Edits to a minibinder against a thioesterase domain-containing protein

The target is a thioesterase domain-containing protein from Pseudomonadota.

Target sequence: MNSTHPDFASVDIGALSDAEALKILNARTTEPVKILNGEVIELDSKRGFCRFRFEIVPAFCHSQGRVCQGGFLTGMVDTAMAHAAMAKGSFANAVPTLELKISFLEAAGPGFVTAEGRVVRWGGSVGFLDGDIRDEKGRLVVHATSTIKIVRPRK

Starting minibinder sequence: MTEEELERLARQIARGAKEIALERVSSDRYLLHFRKDGYIMAYLIKAKEDGAKVKLLMRMSEWTQ

A model of the two together, with the target as the first chain:
Amino acid sequence: MNSTHPDFASVDIGALSDAEALKILNARTTEPVKILNGEVIELDSKRGFCRFRFEIVPAFCHSQGRVCQGGFLTGMVDTAMAHAAMAKGSFANAVPTLELKISFLEAAGPGFVTAEGRVVRWGGSVGFLDGDIRDEKGRLVVHATSTIKIVRPRK
Amino acid sequence: MTEEELERLARQIARGAKEIALERVSSDRYLLHFRKDGYIMAYLIKAKEDGAKVKLLMRMSEWTQ
Repeated sequence: MNSTHPDFASVDIGALSDAEALKILNARTTEPVKILNGEVIELDSKRGFCRFRFEIVPAFCHSQGRVCQGGFLTGMVDTAMAHAAMAKGSFANAVPTLELKISFLEAAGPGFVTAEGRVVRWGGSVGFLDGDIRDEKGRLVVHATSTIKIVRPRK
Repeated sequence: MTEEELERLARQIARGAKEIALERVSSDRYLLHFRKDGYIMAYLIKAKEDGAKVKLLMRMSEWTQ
């Protein structure tokens, strides 16, 4: 209980600008994002939007390192959608994924992809998201939808 | 507020934290951010003549999805 409070008796609440949030997120890459070689390149908290760049490396790939396994692409688009949801909640809400549906539309190999996440509906306790991944040629590699729970910290 | 006082305040707020960064963002404002207990935390510290005002800007749980 005491470890969850600030060191001061009273602390006002504010919000980061999108530029400040983007800087912090990239300076403090979480382990899953680090493993996926991800970087936030655009954030829009008002809309609930996030764009990532991910680097697909041969280690993510089968077929002699030429084709990225779908599970890695799934992790990438889920990450982008979850960050869009967190941005919509001003980084004050946990947004655990309840359901994720992925369509794999084109193969992707080693190189960079752009993953976008978007809040479609921000409810009281449930959020609805969509997202996609595009390769460097602009081809749609993945289309996804997601349902998340919106969890507020107590206090 | 001196630099020593600012650093002491930042250390108090970030007690037990990892990867602590304190960055000046204007003449009297500082952004303190760190990782603690599975959260990414960010605070604004506004320096004053005798003390500081502190504002919580981010408390984001780290990804475990």

Every structure and every effect on binding described here is a computed estimate, presumably reasonable but never measured.

1. Can a variant with His33Tyr and Asp37Asn out-bind the starting design? Yes, it is predicted to, and both edits are kept. The starting design has no reliable placement on the target, whereas this one settles with Tyr33, on its second strand, against the target's Ile24 and Arg28. An aromatic ring suits both a branched hydrocarbon and the long stem of an arginine. Asn37, in a binder loop, makes no lasting contact, so tyrosine seems the likelier contributor, though the edits arrive together.

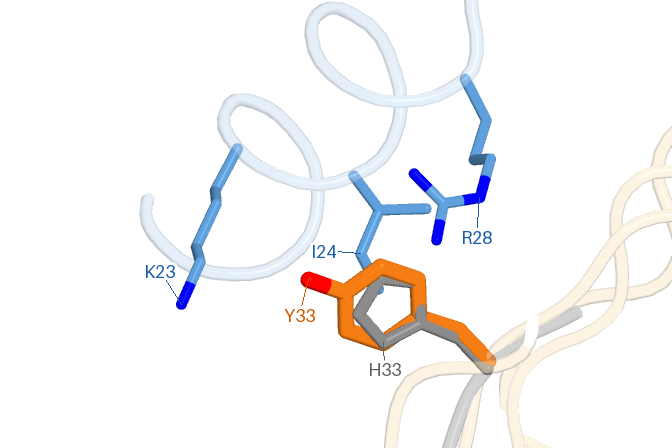
His33Tyr beside target Lys23, Ile24 and Arg28, with the old side chain gray, the new one orange and the target's residues blue. The close-ups each come from a single predicted structure, whose polar contacts are dashed; the text goes by what most predictions agree on, which may be fewer bonds.

2. What does Ile13Val do to binding? Nothing notable in the prediction, so Ile13 stays. This residue in the binder's first helix rests against the target's Phe8, and valine, one carbon smaller, no longer holds that contact. The contact apparently contributes little.

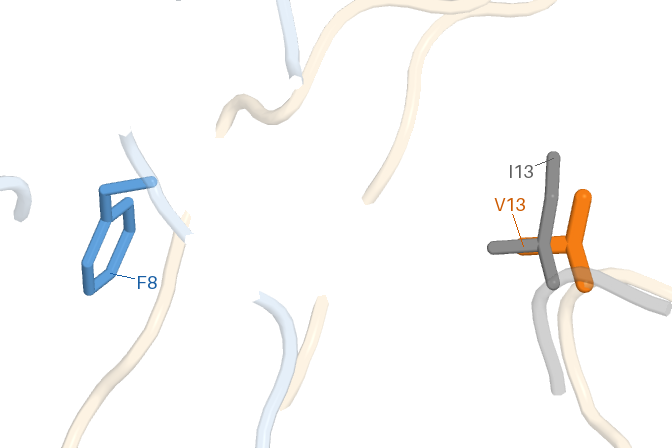
Ile13Val shown with the target's Phe8.

3. Is the variant with Ala42Val, Leu56Tyr, Met58Glu and Gln65Met an improvement or a regression? A large predicted regression, with no dependable docking. In the best design so far, Met58 on the fourth strand nestles among the target's Leu16, Ile24, Leu25 and Phe91, where burying a charged glutamate would probably be costly. But the binder's Leu56 also makes backbone hydrogen bonds with target Asp12 and Gly14, its Gln65 hydrogen-bonds to target Thr97, and its Ala42 grazes target Ile24. Any of the edits could share the blame.

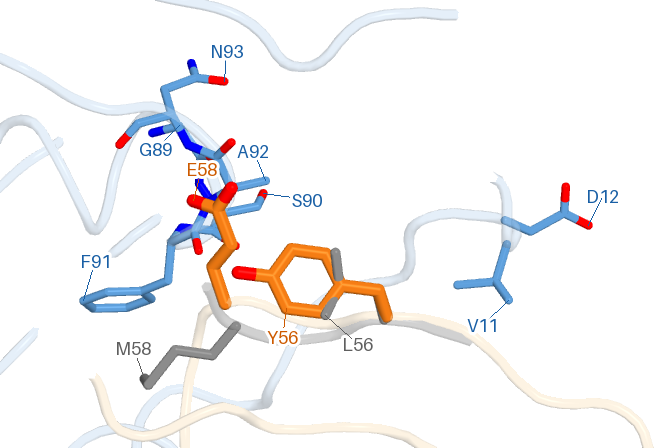
Met58Glu and Leu56Tyr laid onto the earlier design's pose, near target residues including Val11, Asp12 and Phe91.

4. How should we rate Leu57Ala with Thr64Leu? Most likely beneficial to predicted binding, and both are carried forward. On the binder's fourth strand, Leu57 lies across the target's Gly14, Ala15 and Leu16, while alanine touches only Leu16. The loop edit at 64 gives up faint contact with target Asp78 and Ala82. Elsewhere, the binder's Arg35, Leu44 and Met58 gain contact with target Arg28, Leu16 and Ala21, respectively. Perhaps a smaller side chain lets the sheet sit closer, although neither edit is tested alone.

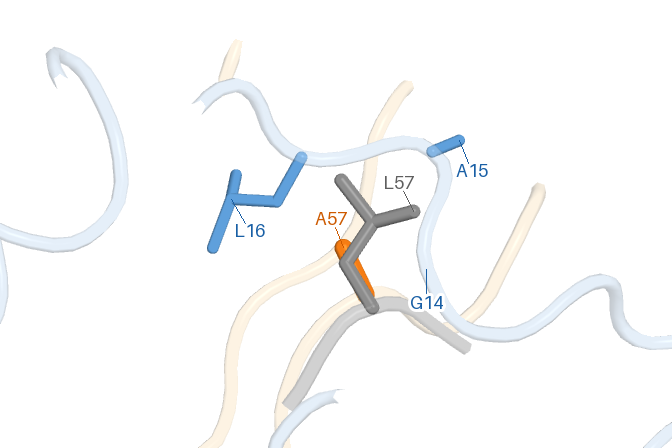
Leu57Ala beside the target's Gly14, Ala15 and Leu16.

5. Can Tyr33His with Leu64Trp out-bind the best design so far? No, it falls short in the prediction. Histidine keeps contact with target Ile24 and Arg28 and adds hydrogen bonds to the latter, but loses target Ala27. The binder's Glu19 also stops resting against that arginine, and its Arg35 brings a like charge close to it. Even with the binder's new Trp64 reaching target Ala94 and Pro96, the added contacts bring no net gain.

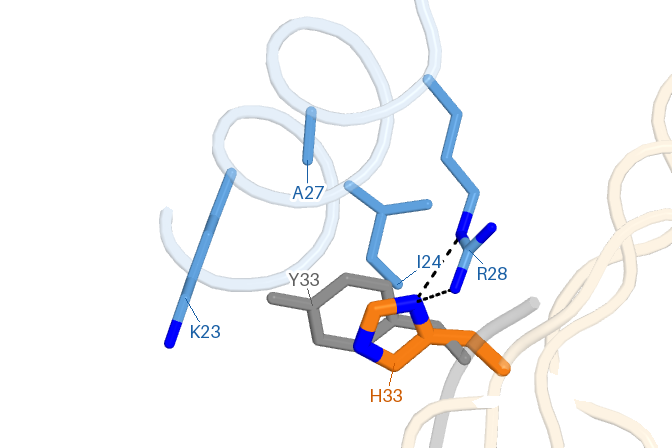
Tyr33His with target Lys23, Ile24, Ala27 and Arg28.

6. What do Tyr33Lys and Phe34Tyr do to binding? They are predicted to weaken it greatly, leaving no trustworthy placement. Lysine replaces the ring that covers target Ile24, Ala27 and Arg28 with a flexible, positive chain, which the arginine may repel. The binder's neighbouring Phe34 only brushes that arginine, but an effect of its added hydroxyl cannot be excluded.

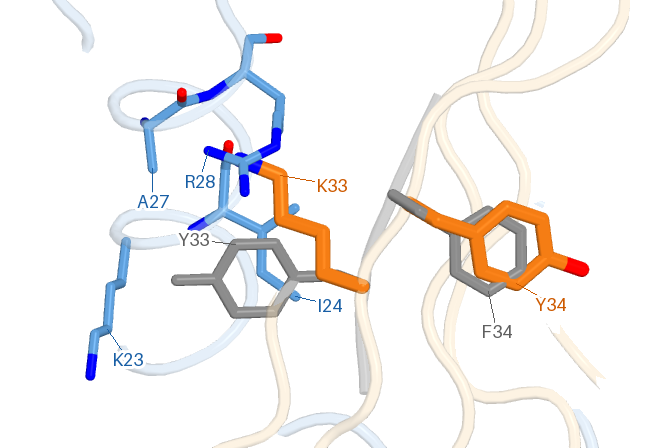
Tyr33Lys and Phe34Tyr laid onto the earlier design's pose, with target Lys23, Ile24, Ala27 and Arg28.

7. Is Leu31Glu an improvement or a regression? A severe regression in modelled binding, and the binder no longer docks convincingly. Leu31, on its second strand, leans on Glu20 and Ile24 of a target helix. Glutamate would put a negative charge beside another, and against a hydrophobic side chain, which plausibly explains why this single edit costs so much.

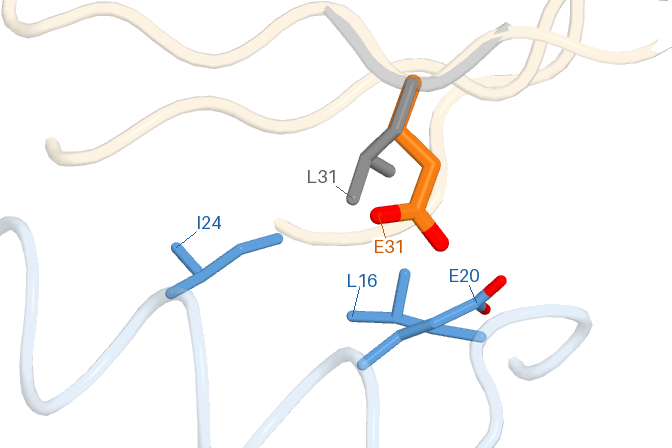
Leu31Glu laid onto the earlier design's pose, with target Leu16, Glu20 and Ile24.

8. How does Glu19Gln with Met58Trp rate? Harmful, most likely, to predicted binding. In its binder loop, Gln19 keeps the packing and backbone hydrogen bond that glutamate makes with target Arg28. Trp58 meets the same target residues as methionine: Leu16, Ala21, Ile24, Leu25 and Phe91. Yet the binder shifts, trading contacts around target Ile13, and its Arg59 loses a backbone hydrogen bond with target Phe91. The rigid ring may be too bulky for this patch, though the lost charge at 19 could matter too.

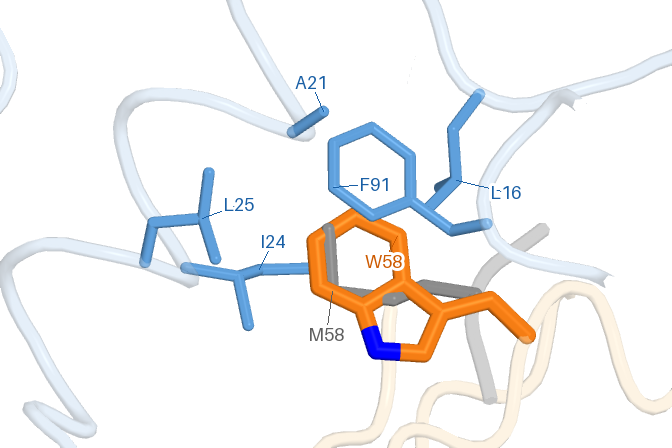
Met58Trp among the target's Leu16, Ala21, Ile24, Leu25 and Phe91.

9. Can the Tyr33Asp variant out-bind the best design so far? No, its computed binding is weaker. Aspartate forms a salt bridge and a backbone hydrogen bond with target Arg28 and still touches target Ile24. As with histidine, however, contact with target Ala27 goes, the binder's Glu19 stops packing against Arg28, and its Arg35 sits near that positive charge. A broad ring seems to be worth more here than a complementary charge.

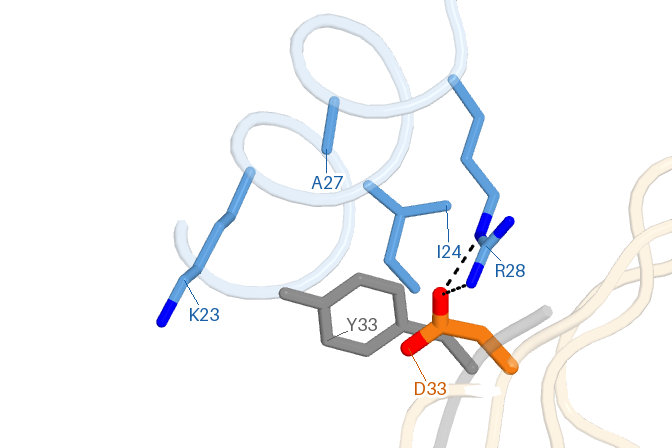
Tyr33Asp with target Lys23, Ile24, Ala27 and Arg28.

10. What does Ser26Glu do to binding? It strengthens predicted binding and joins the best design so far. Neither side chain at this first-strand position holds a contact with the target, but the binder moves. Its Arg29 and Lys55 gain hydrogen bonds to the backbone of target Ala15 and Gly14, and its Leu44 reaches target Ile13. Its Tyr43, Lys55 and Leu56 let go of target Phe8, Asp12 and Ile13, respectively. The contacts do not explain how the edit causes this shift.

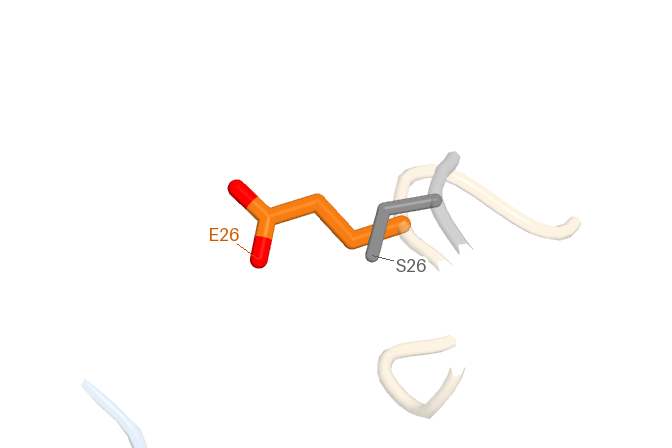
Ser26Glu, with no target residue near enough to be drawn.

11. Is Leu44Val an improvement or a regression? Neither; it is predicted to perform on par, and Leu44 stays. From the binder's third strand, leucine reaches target Ile13, Ala15 and Leu16, whereas the shorter valine only skims Leu16. The binder's Leu31 also loses target Ile24, and its Lys55 loses target Ile13 and Gly14. These contacts appear to be dispensable.

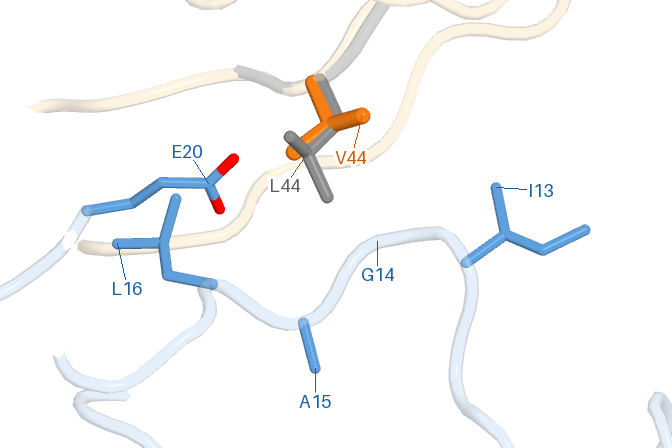
Leu44Val beside target Ile13, Gly14, Ala15, Leu16 and Glu20.

12. How should we rate Tyr33His with Ala57Leu? Most likely very harmful, as the prediction loses any assured binding position. Both edits restore starting residues, one facing target Ile24 and Arg28 and the other facing target Leu16. The binder still docks with His33 in variant 5 and with Leu57 in variant 1, so it may be the combination of a smaller ring and a bulkier fourth strand that unseats it.

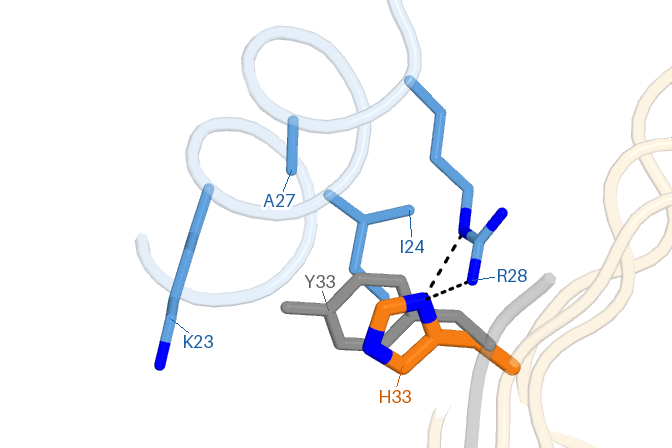
Tyr33His near the target's Lys23, Ile24, Ala27 and Arg28.

13. Can a variant with Leu31Phe, Arg35Gly, Ile40Arg and Lys55Glu out-bind the best design so far? No, it is predicted to fall far short, with no settled placement. Phenylalanine adds bulk facing target Glu20 and Ile24. Glycine removes a side chain that lies on target Arg28 and hydrogen-bonds to the backbone of target Thr29. The new arginine would set a positive charge against target Arg28, and glutamate reverses the charge of a residue engaging target Ile13 and Gly14. Each is a plausible cause, and none is isolated.

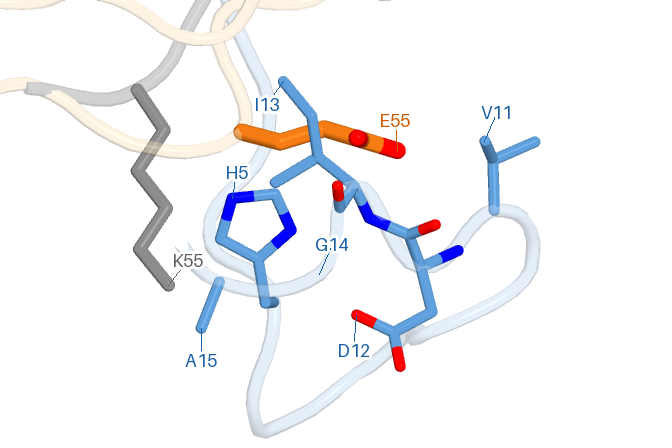
Lys55Glu laid onto the earlier design's pose, near target residues including Asp12, Ile13 and Gly14.

14. What do Lys46Phe and Ala52Gln do to binding? Modelled binding holds steady, and neither is adopted. On the binder's third strand, Phe46 keeps lysine's contact with target Ile13 and adds Phe8 and Val11. On the fourth, Gln52 grazes target Phe8, and Lys53 gains a hydrogen bond to the backbone of target Val11. Extra contact with this early stretch of the target seems to earn little.

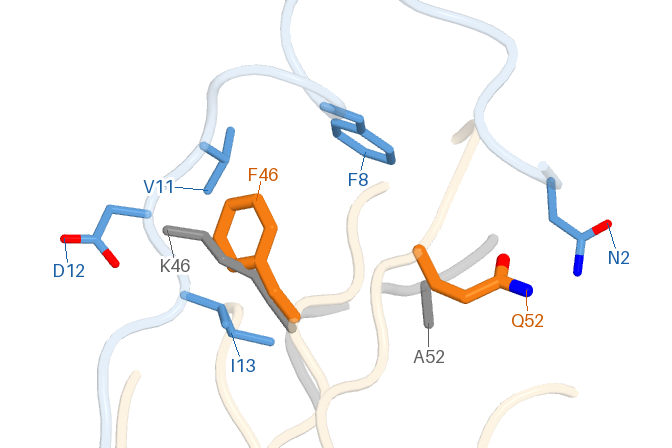
Lys46Phe and Ala52Gln with target Asn2, Phe8, Val11, Asp12 and Ile13.

15. Is Glu3Leu a step forward or a step back? Neither; the prediction is about level, so Glu3 remains. This position in the binder's first helix has no persistent contact with the target before or after, so the new hydrophobic side chain presumably has nothing to add to the interface.

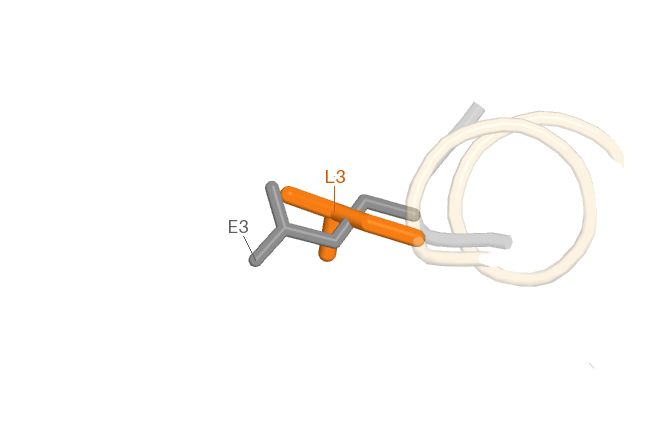
Glu3Leu, with no target residue within drawing distance.

16. How does Gln12Glu with Tyr33His rate? Very harmful to predicted binding, most likely. Position 12, in the binder's first helix, holds no target contact either way. His33 again hydrogen-bonds to target Arg28, and again the binder's Glu19 loses its packing there while its Arg35 brings a like charge close. That recurring pattern points to histidine, though the added charge at 12 may deepen the loss.

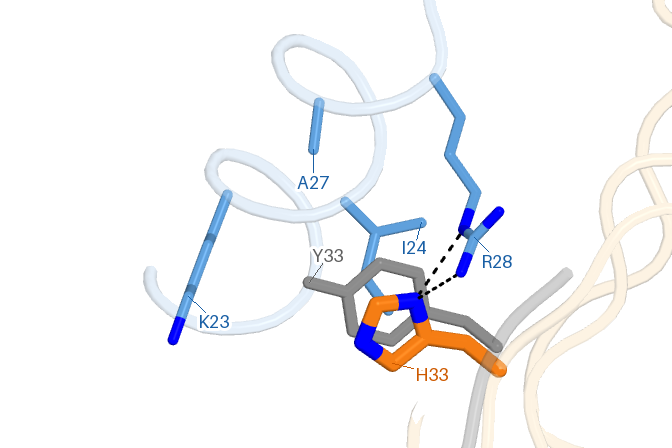
Tyr33His alongside target Lys23, Ile24, Ala27 and Arg28.

17. Can Tyr33Ile with Leu44Val out-bind the best design so far? No, it is computed to bind far more weakly. Ile33 still touches target Ile24 and Arg28, and Val44 keeps only target Ala15. The binder's Glu19 and Leu31 lose their packing against target Arg28 and Ile24, respectively. Since Leu44Val alone is neutral, suspicion falls on isoleucine or on the pairing. Hydrophobicity alone seems insufficient at 33, where a branched chain cannot offer tyrosine's flat face.

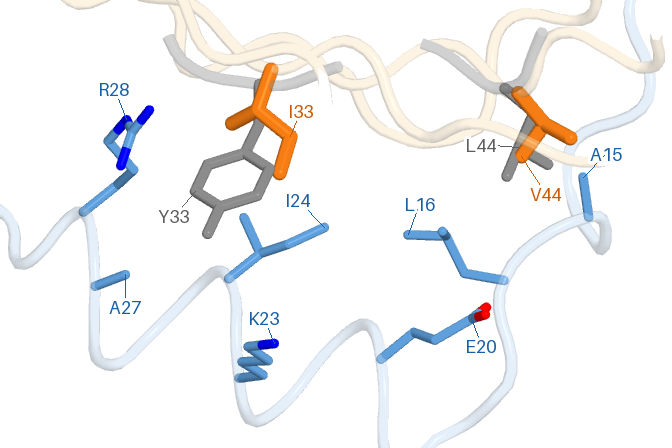
Leu44Val and Tyr33Ile with target residues including Ala15, Leu16, Ile24 and Arg28.

18. What do Tyr33His, Tyr43Phe, Ala57Leu and Ser61Tyr do to binding? They weaken it sharply in the prediction, and no credible docking remains. The binder's Tyr43 and Ser61, on its third and fourth strands, have no stable target contact to lose. His33 and Leu57, which would face target Ile24, Arg28 and Leu16, are the pair shared by variant 12 and the starting design, both likewise unplaced. That pair may be enough to explain the result.

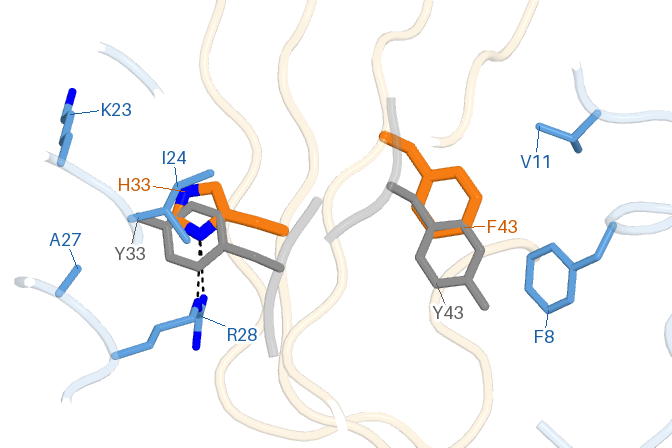
Tyr33His and Tyr43Phe with target residues including Phe8, Val11, Ile24 and Arg28.

19. Is the variant with Ser27Pro, Asn37Asp, Leu44Val and Ser61Pro an improvement or a regression? A predicted improvement, and all four edits are kept. Pro61, on the binder's fourth strand, gains a hydrophobic contact with target Met86 that serine lacks. Pro27 and Asp37 sit in binder loops without lasting target contact, though proline may stiffen its loop. Val44 only brushes target Ala15 and Leu16, and the binder again gives up Leu31's contact with target Ile24 and Lys55's hydrogen bond to target Gly14. Valine alone is neutral, so the gain probably involves the other edits, whose shares cannot be separated.

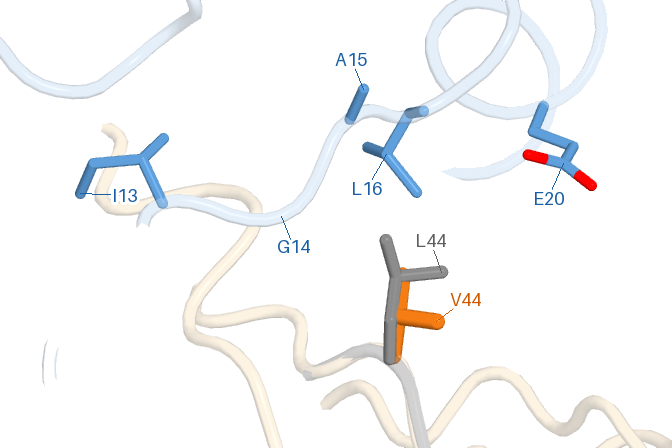
Leu44Val with the target's Ile13, Gly14, Ala15, Leu16 and Glu20.

Variant 19 is the best design overall, with a confidently modelled interface and far better predicted binding than the start. It carries Ser26Glu, Ser27Pro, His33Tyr, Leu44Val, Leu57Ala, Ser61Pro and Thr64Leu, with position 37 back at its original aspartate.

Final sequence: MTEEELERLARQIARGAKEIALERVEPDRYLLYFRKDGYIMAYVIKAKEDGAKVKLAMRMPEWLQ

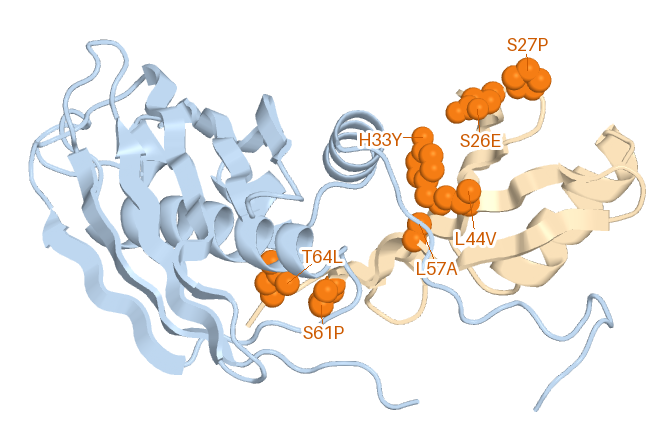
The whole final complex, with the target pale blue, the binder pale orange and the side chains that differ from the start as orange spheres.

So what does this target want from a binder? The predictions favor tyrosine at binder position 33, lying across target Ile24 and Arg28; every variant that replaces it with histidine, aspartate, lysine or isoleucine does worse. The binder's Glu19, Arg35 and Ile40 also surround that arginine, with Glu19 supplying a salt bridge. Along the target helix, the predictions favor leucine over an acid at binder position 31, while the binder's Arg29 and Glu23 pair with target Glu20 and Lys23.

On the binder's fourth strand, the favored design has a small alanine at 57 against target Leu16 and a flexible, hydrophobic methionine at 58 among target Leu16, Ala21, Ile24, Leu25 and Phe91. Its Arg59 bonds backbone to backbone with target Phe91, and its Met60 and Pro61 extend the nonpolar contact to target Met86. The predictions argue against losing the tyrosine, especially alongside leucine at 57, against a negative charge at 31 and, less certainly, against charge or extra bulk at 58. They show no clear reward for added packing around target Phe8.